Student: Which surface of the target does this antibody fragment cover?

Tutor: The target is a bacterial toxin, and the Fv covers a largely helical face, along with a neighbouring strand and loops. All binding effects described here, like the structures, are computed predictions and not laboratory measurements.

Student: Here are the sequences, numbered sequentially along each chain and not by an antibody scheme.

Target: MKHYLLSPEAKTDITNIRQYTTQQWGKTQADKYILRLRERMRWLADNPMLGRARDEIKEGYRSFSEGDHVIFYRMAGSAIEVIGIPHQNMDIEQNLSSGNLLLPDIADYEPEDG

Starting design: VH: QVQLQESGPGLVKPSETLSLTCTVSGGSISDGFYYWGWIRQPPGKGLEWIGSISYSGITDYNPSLKSRVTISVDTSKNQFSLKMNSMTAADTAVYYCARDEYMYDKSTGDYGPGAFAYWGQGTLVTVSS VL: QSALTQPPSVSGAPGQRVAISCTGSSAKSIGNNNVHWYQQLPRTAPKLLIYGASNRLSGVPDRFSGSQSGTSASLVITGLQPEDEADYFCQSKELILNISVFGTGTKVTVL

The first candidate is heavy-chain Y35→R + light-chain L95→F. Y35 rests against target R36, while L95 touches target G67 and hydrogen-bonds to R36 through its backbone. Does this pair undermine what the starting design does well?

Tutor: Yes, predicted binding weakens, and no reliable pose emerges. An arginine beside target R36 could be repelled, but the pair doesn't separate that from the effect of the new ring.

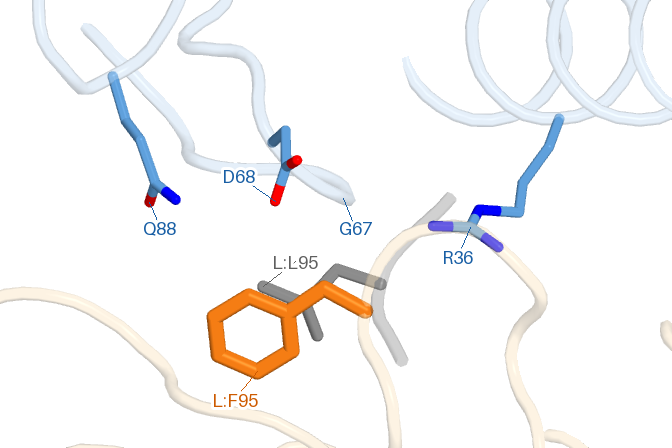
Light-chain L95→F near target R36, G67, D68 and Q88, with the old side chain gray, the new one orange and target residues blue. Each close-up shows one of several predicted models, with close polar atoms joined by dashes; only those that persist from model to model count as bonds in the text.

Student: Heavy-chain G32 makes a backbone hydrogen bond to target R40, and its neighbour F33 lies against target W43. Is heavy-chain G32→W + F33→E likely to strengthen binding?

Tutor: No, it is predicted to weaken it. W32 meets target R42, W43 and D46 but lacks the R40 bond, and E33 hydrogen-bonds to W43. Heavy-chain Y102 also leaves target F64. The gains apparently don't repay the losses, though either edit could be responsible.

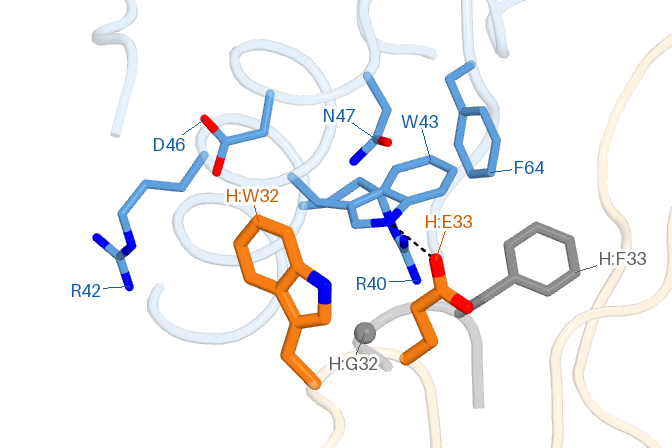
Heavy-chain G32→W + F33→E near target R40, R42, W43 and D46.

Student: Light-chain L95, in CDR-L3, contacts target R36 and G67. Which way does binding move with L95→K?

Tutor: Predicted binding stays about level, so leucine remains. Lysine keeps those contacts and adds a hydrogen bond to target Q88, while light-chain E94 no longer sits near the like charge of target D68. These favorable-looking changes bring no evident benefit.

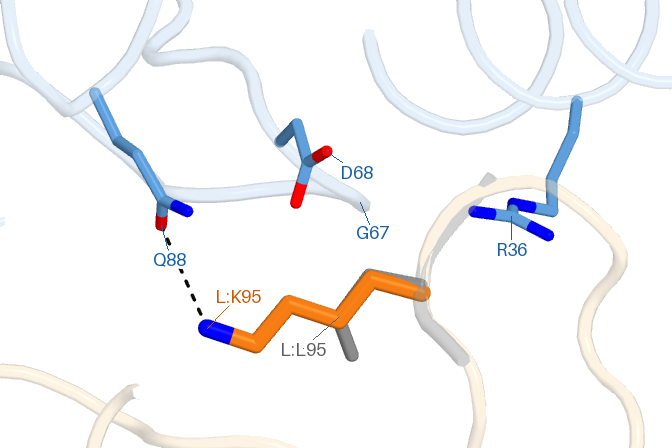
Light-chain L95→K beside target R36, G67, D68 and Q88.

Student: Heavy-chain Y102, in CDR-H3, hydrogen-bonds to target R40 and E66 and leans on R40 and F64. Is Y102→S neutral?

Tutor: No, it is predicted to be very detrimental, and the complex has no dependable arrangement. Serine is probably too short to make tyrosine's contacts, but whether that causes the drop is unclear.

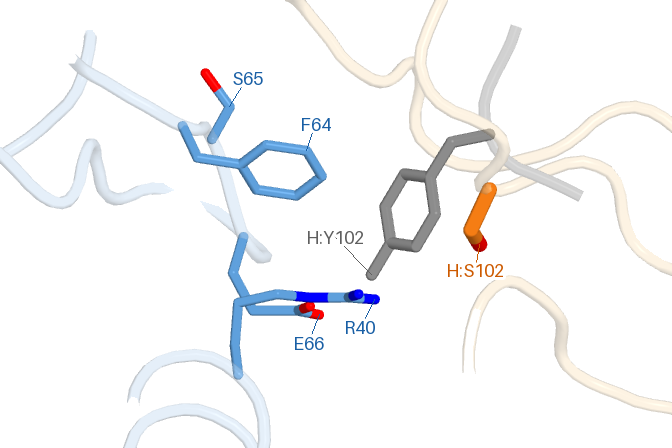
Heavy-chain Y102→S with target R40, F64, S65 and E66.

Student: Heavy-chain I58, in CDR-H2, sits against target L35 and E39. Does I58→K undermine the running best?

Tutor: Yes, the predicted loss is large, with no trustworthy placement of the antibody. Although target E39 offers an opposite charge, burying lysine beside the nonpolar L35 may cost too much.

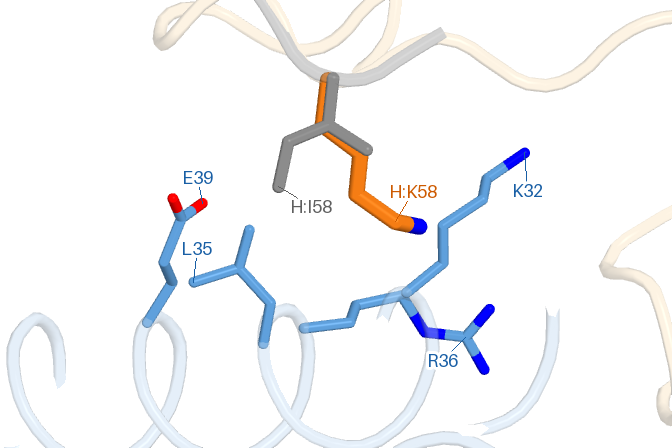
Heavy-chain I58→K, laid onto the earlier design's pose, near target K32, L35, R36 and E39.

Student: Heavy-chain Y35, in CDR-H1, lies against target R36. Is Y35→F likely to strengthen binding?

Tutor: Yes, it is predicted to, and this becomes the running best. F35 only grazes target R36 and R40, so new contacts don't explain the gain. Perhaps the site suits a ring without a hydroxyl that must shed water.

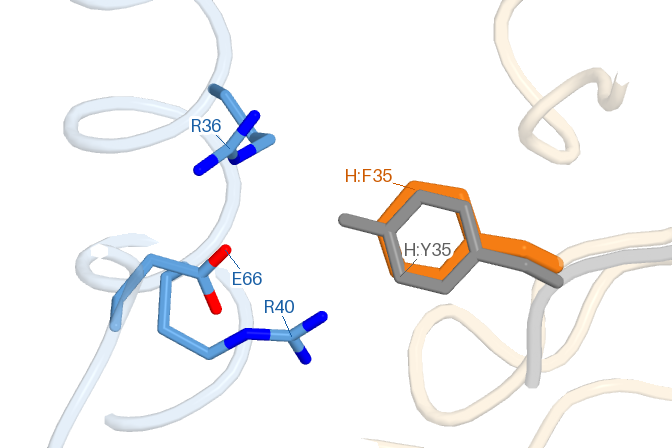
Heavy-chain Y35→F beside target R36, R40 and E66.

Student: Heavy-chain D110 now touches target R52 and forms a salt bridge with it, and light-chain N98 rests on target R36. Which direction does binding take with heavy-chain D110→E + light-chain N98→E?

Tutor: Downward in the prediction. E110 keeps the R52 interactions. E98 adds a salt bridge to R36 but also approaches target E66. That repulsion may outweigh the bridge, though neither edit is isolated.

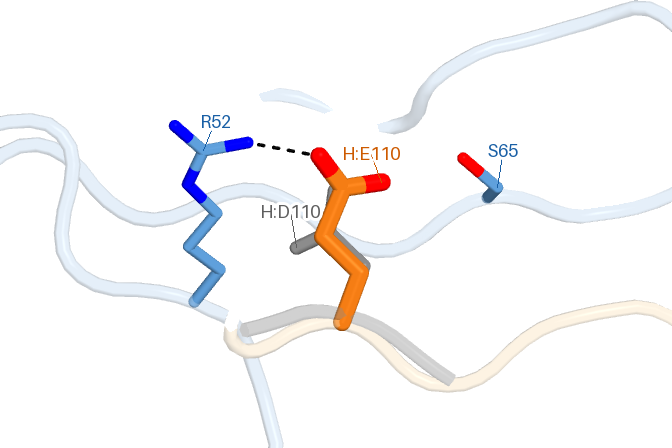
Heavy-chain D110→E with target R52 and S65.

Student: Back at light-chain L95, with its contacts to target R36 and G67, is L95→Y neutral?

Tutor: No, modelled binding is far worse, and no convincing pose is found. A broad, rigid ring may fit poorly against the target loop around G67.

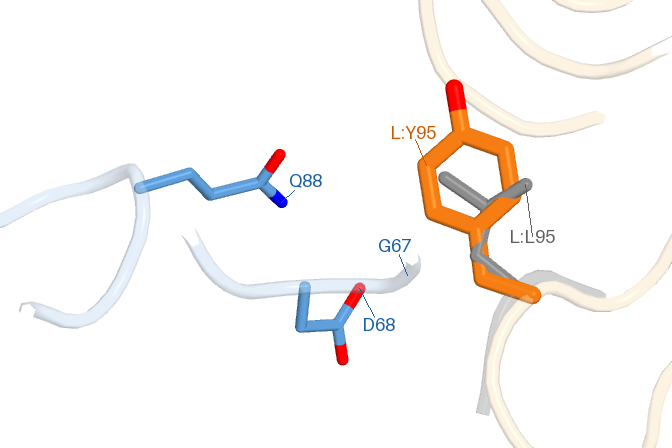
Light-chain L95→Y near target G67, D68 and Q88.

Student: Heavy-chain I58 touches target L35 and E39. Light-chain I96 nestles among target W25, Y33 and D68, with a backbone bond to R36. Does heavy-chain I58→L + light-chain I96→V undermine the running best?

Tutor: No, it builds on it, with better predicted binding, and both edits carry forward. V96 keeps the same partners, while L58 now lies along target K32, L35 and R36. Leucine's different branching may suit that helix, but the credit belongs to the pair.

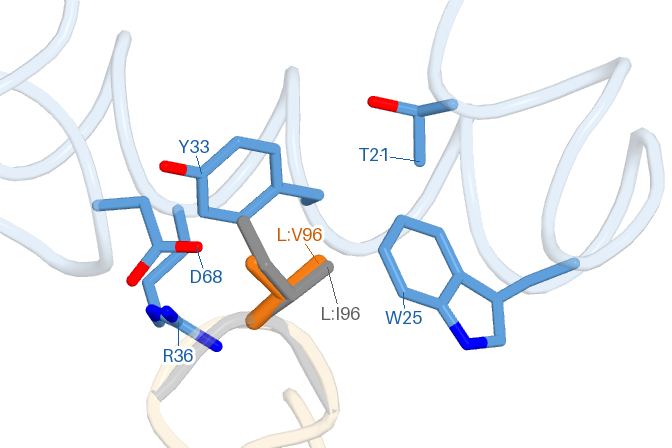
Light-chain I96→V among target W25, Y33, R36 and D68.

Student: Heavy-chain Y102 still engages target R40, F64 and E66. Is Y102→K likely to strengthen binding?

Tutor: Yes, the prediction improves, and lysine joins the running best. It gives up R40 but still lies against F64, hydrogen-bonds to the backbone of target S65 and forms a salt bridge with E66. Heavy-chain F33 also gains a backbone bond to R40. Lysine plausibly offers both a nonpolar stem for the ring and a positive tip for the acid.

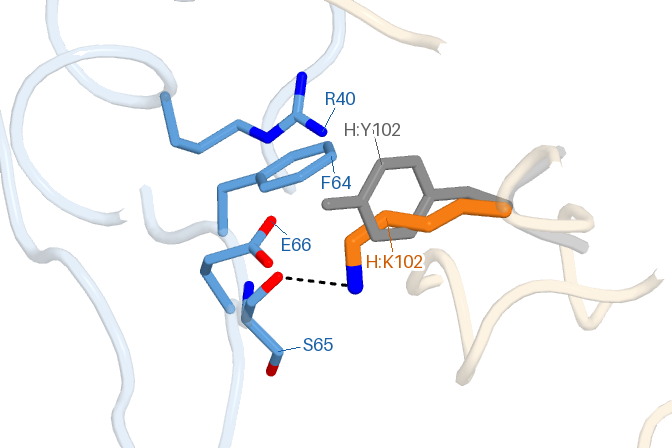
Heavy-chain Y102→K with target R40, F64, S65 and E66.

Student: Heavy-chain Y55 just brushes target E39 and R42, and light-chain V96 contacts target W25, Y33, R36 and D68. Which way does binding go with heavy-chain Y55→R + light-chain V96→Y?

Tutor: No clear shift is predicted, so neither edit stays. R55 forms a salt bridge with E39, and Y96 meets target T21, W25, Q29 and Y33 while keeping the R36 bond. However, heavy-chain G32 and F33 lose their bonds to target R40, and heavy-chain S56 loses its bond to E39. Gains and losses may cancel.

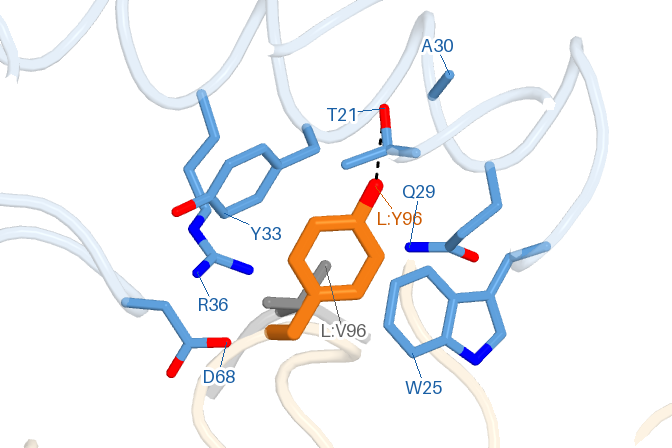
Light-chain V96→Y among target T21, W25, Q29, Y33 and R36.

Student: Heavy-chain K102 reaches target F64, S65 and E66. Is K102→P neutral?

Tutor: Yes, roughly neutral in the prediction, and lysine stays. Proline merely skims target R40, so the contacts don't explain how it keeps pace. Its rigidity might hold the loop in a useful shape, which serine could not do.

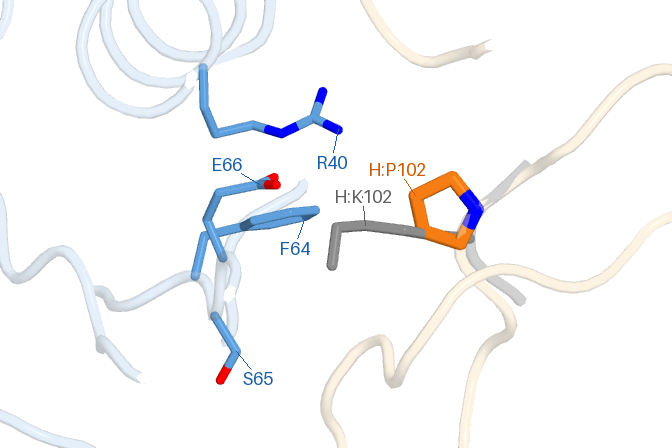
Heavy-chain K102→P near target R40, F64, S65 and E66.

Student: Heavy-chain F33 presses on target W43, and its backbone bonds to target R40. Does F33→Y undermine the running best?

Tutor: Yes, computed binding weakens. Tyrosine keeps those contacts, but heavy-chain G32 loses its R40 bond. The hydroxyl may nudge CDR-H1 out of place, at a cost not offset by light-chain E94 parting from target D68.

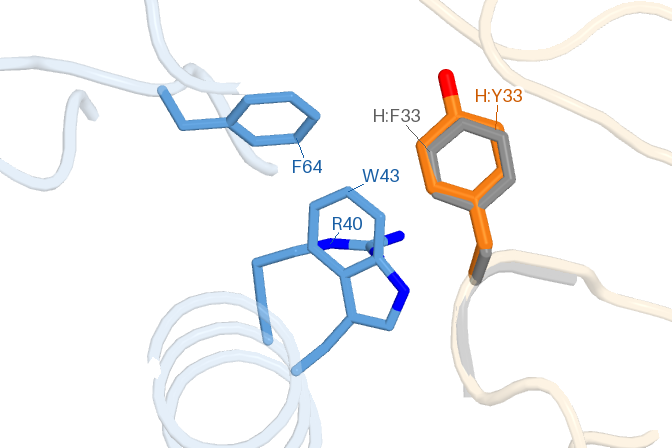
Heavy-chain F33→Y beside target R40, W43 and F64.

Student: Heavy-chain Y111 rests on target F64. Is Y111→L likely to strengthen binding?

Tutor: No, weaker binding is expected. Leucine still touches F64, which heavy-chain F33 now reaches too, while heavy-chain L58 loses target K32. A flat ring may simply match F64 better.

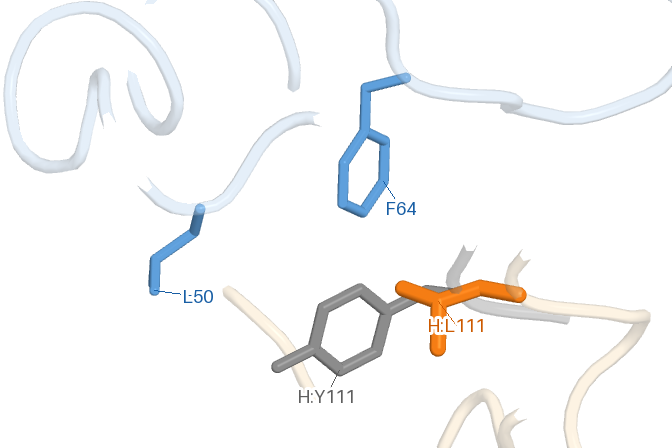
Heavy-chain Y111→L with target L50 and F64.

Student: Light-chain N98 sits against target R36. In which direction does N98→K take binding?

Tutor: Sharply downward in the prediction. Lysine still touches R36 and gains a salt bridge to target E66, but heavy-chain F35 loses R36, and heavy-chain G32 and F33 lose their bonds to target R40. A long, charged side chain here may disturb the network around these arginines.

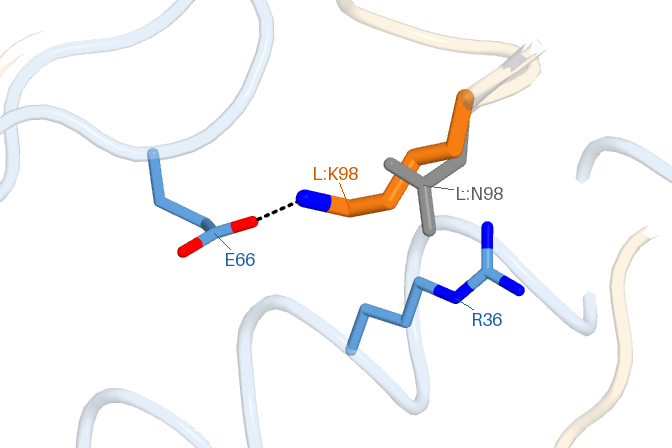
Light-chain N98→K near target R36 and E66.

Student: Light-chain L95 still contacts target R36 and G67. Is L95→F on its own neutral?

Tutor: No, it is predicted to be detrimental. Those contacts persist, and light-chain E94 is no longer close to target D68, so the contacts offer no explanation. Since tyrosine also hurts and lysine is tolerated, the site seems to prefer a flexible chain to a ring.

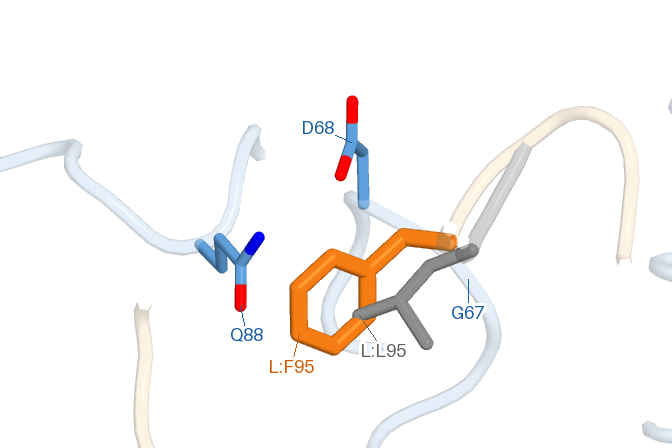
Light-chain L95→F beside target G67, D68 and Q88.

Student: In the running best, heavy-chain F35 lies against target R36. Does F35→D undermine that design?

Tutor: Yes, predicted binding falls steeply. Aspartate finds no stable partner, despite the nearby arginine. Hydrogen bonds vanish from heavy-chain F33 to target R40, heavy-chain K102 to target S65, and light-chain V96 to R36, and K102 ends up near the like charge of R40. The ring probably supports the surrounding interface in a way a short acid cannot.

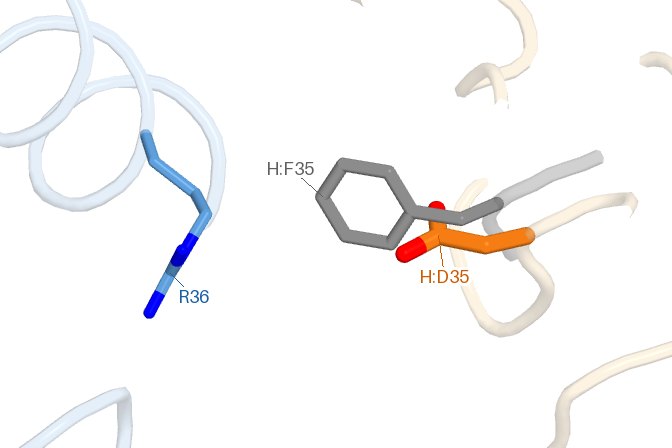
Heavy-chain F35→D beside target R36.

Student: Which design is best overall?

Tutor: The one carrying heavy-chain Y35→F + I58→L + Y102→K and light-chain I96→V. It is predicted to bind far better than the start, with a confidently modelled interface.

Final design: VH: QVQLQESGPGLVKPSETLSLTCTVSGGSISDGFYFWGWIRQPPGKGLEWIGSISYSGLTDYNPSLKSRVTISVDTSKNQFSLKMNSMTAADTAVYYCARDEKMYDKSTGDYGPGAFAYWGQGTLVTVSS VL: QSALTQPPSVSGAPGQRVAISCTGSSAKSIGNNNVHWYQQLPRTAPKLLIYGASNRLSGVPDRFSGSQSGTSASLVITGLQPEDEADYFCQSKELVLNISVFGTGTKVTVL

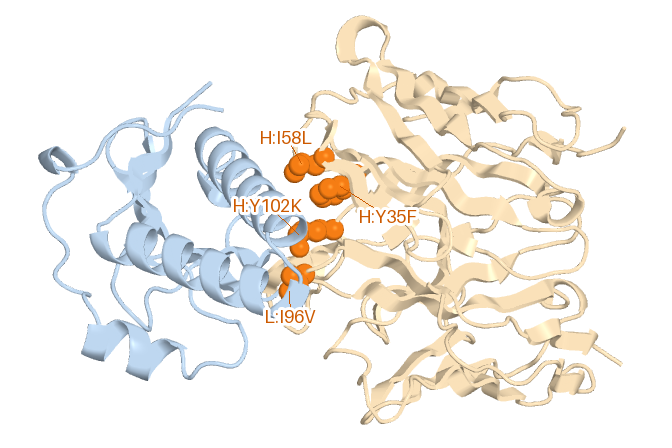
The whole final complex, with the target pale blue, the binder pale orange and side chains that differ from the start as orange spheres.

Student: So what does this target want from a binder?

Tutor: The predictions favor preserving the network around target R36 and R40. R36 is held by the backbones of light-chain 95 and 96 and flanked by uncharged side chains: phenylalanine at heavy-chain 35, an aliphatic residue at heavy-chain 58 and asparagine at light-chain 98. R40 bonds to the backbones of heavy-chain G32 and F33.

Around that core, they favor heavy-chain F33 against target W43, heavy-chain Y111 against target F64, and nonpolar light-chain 96 and 97 against target W25. Lysine at heavy-chain 102 suits the target strand from F64 to E66, although proline does about as well.

They disfavor charges at heavy-chain 35 and 58 and light-chain 98, rings at light-chain 95, serine at heavy-chain 102 and an added hydroxyl at heavy-chain 33. A new salt bridge is no promise of better predicted binding, especially when existing backbone bonds are lost along the way.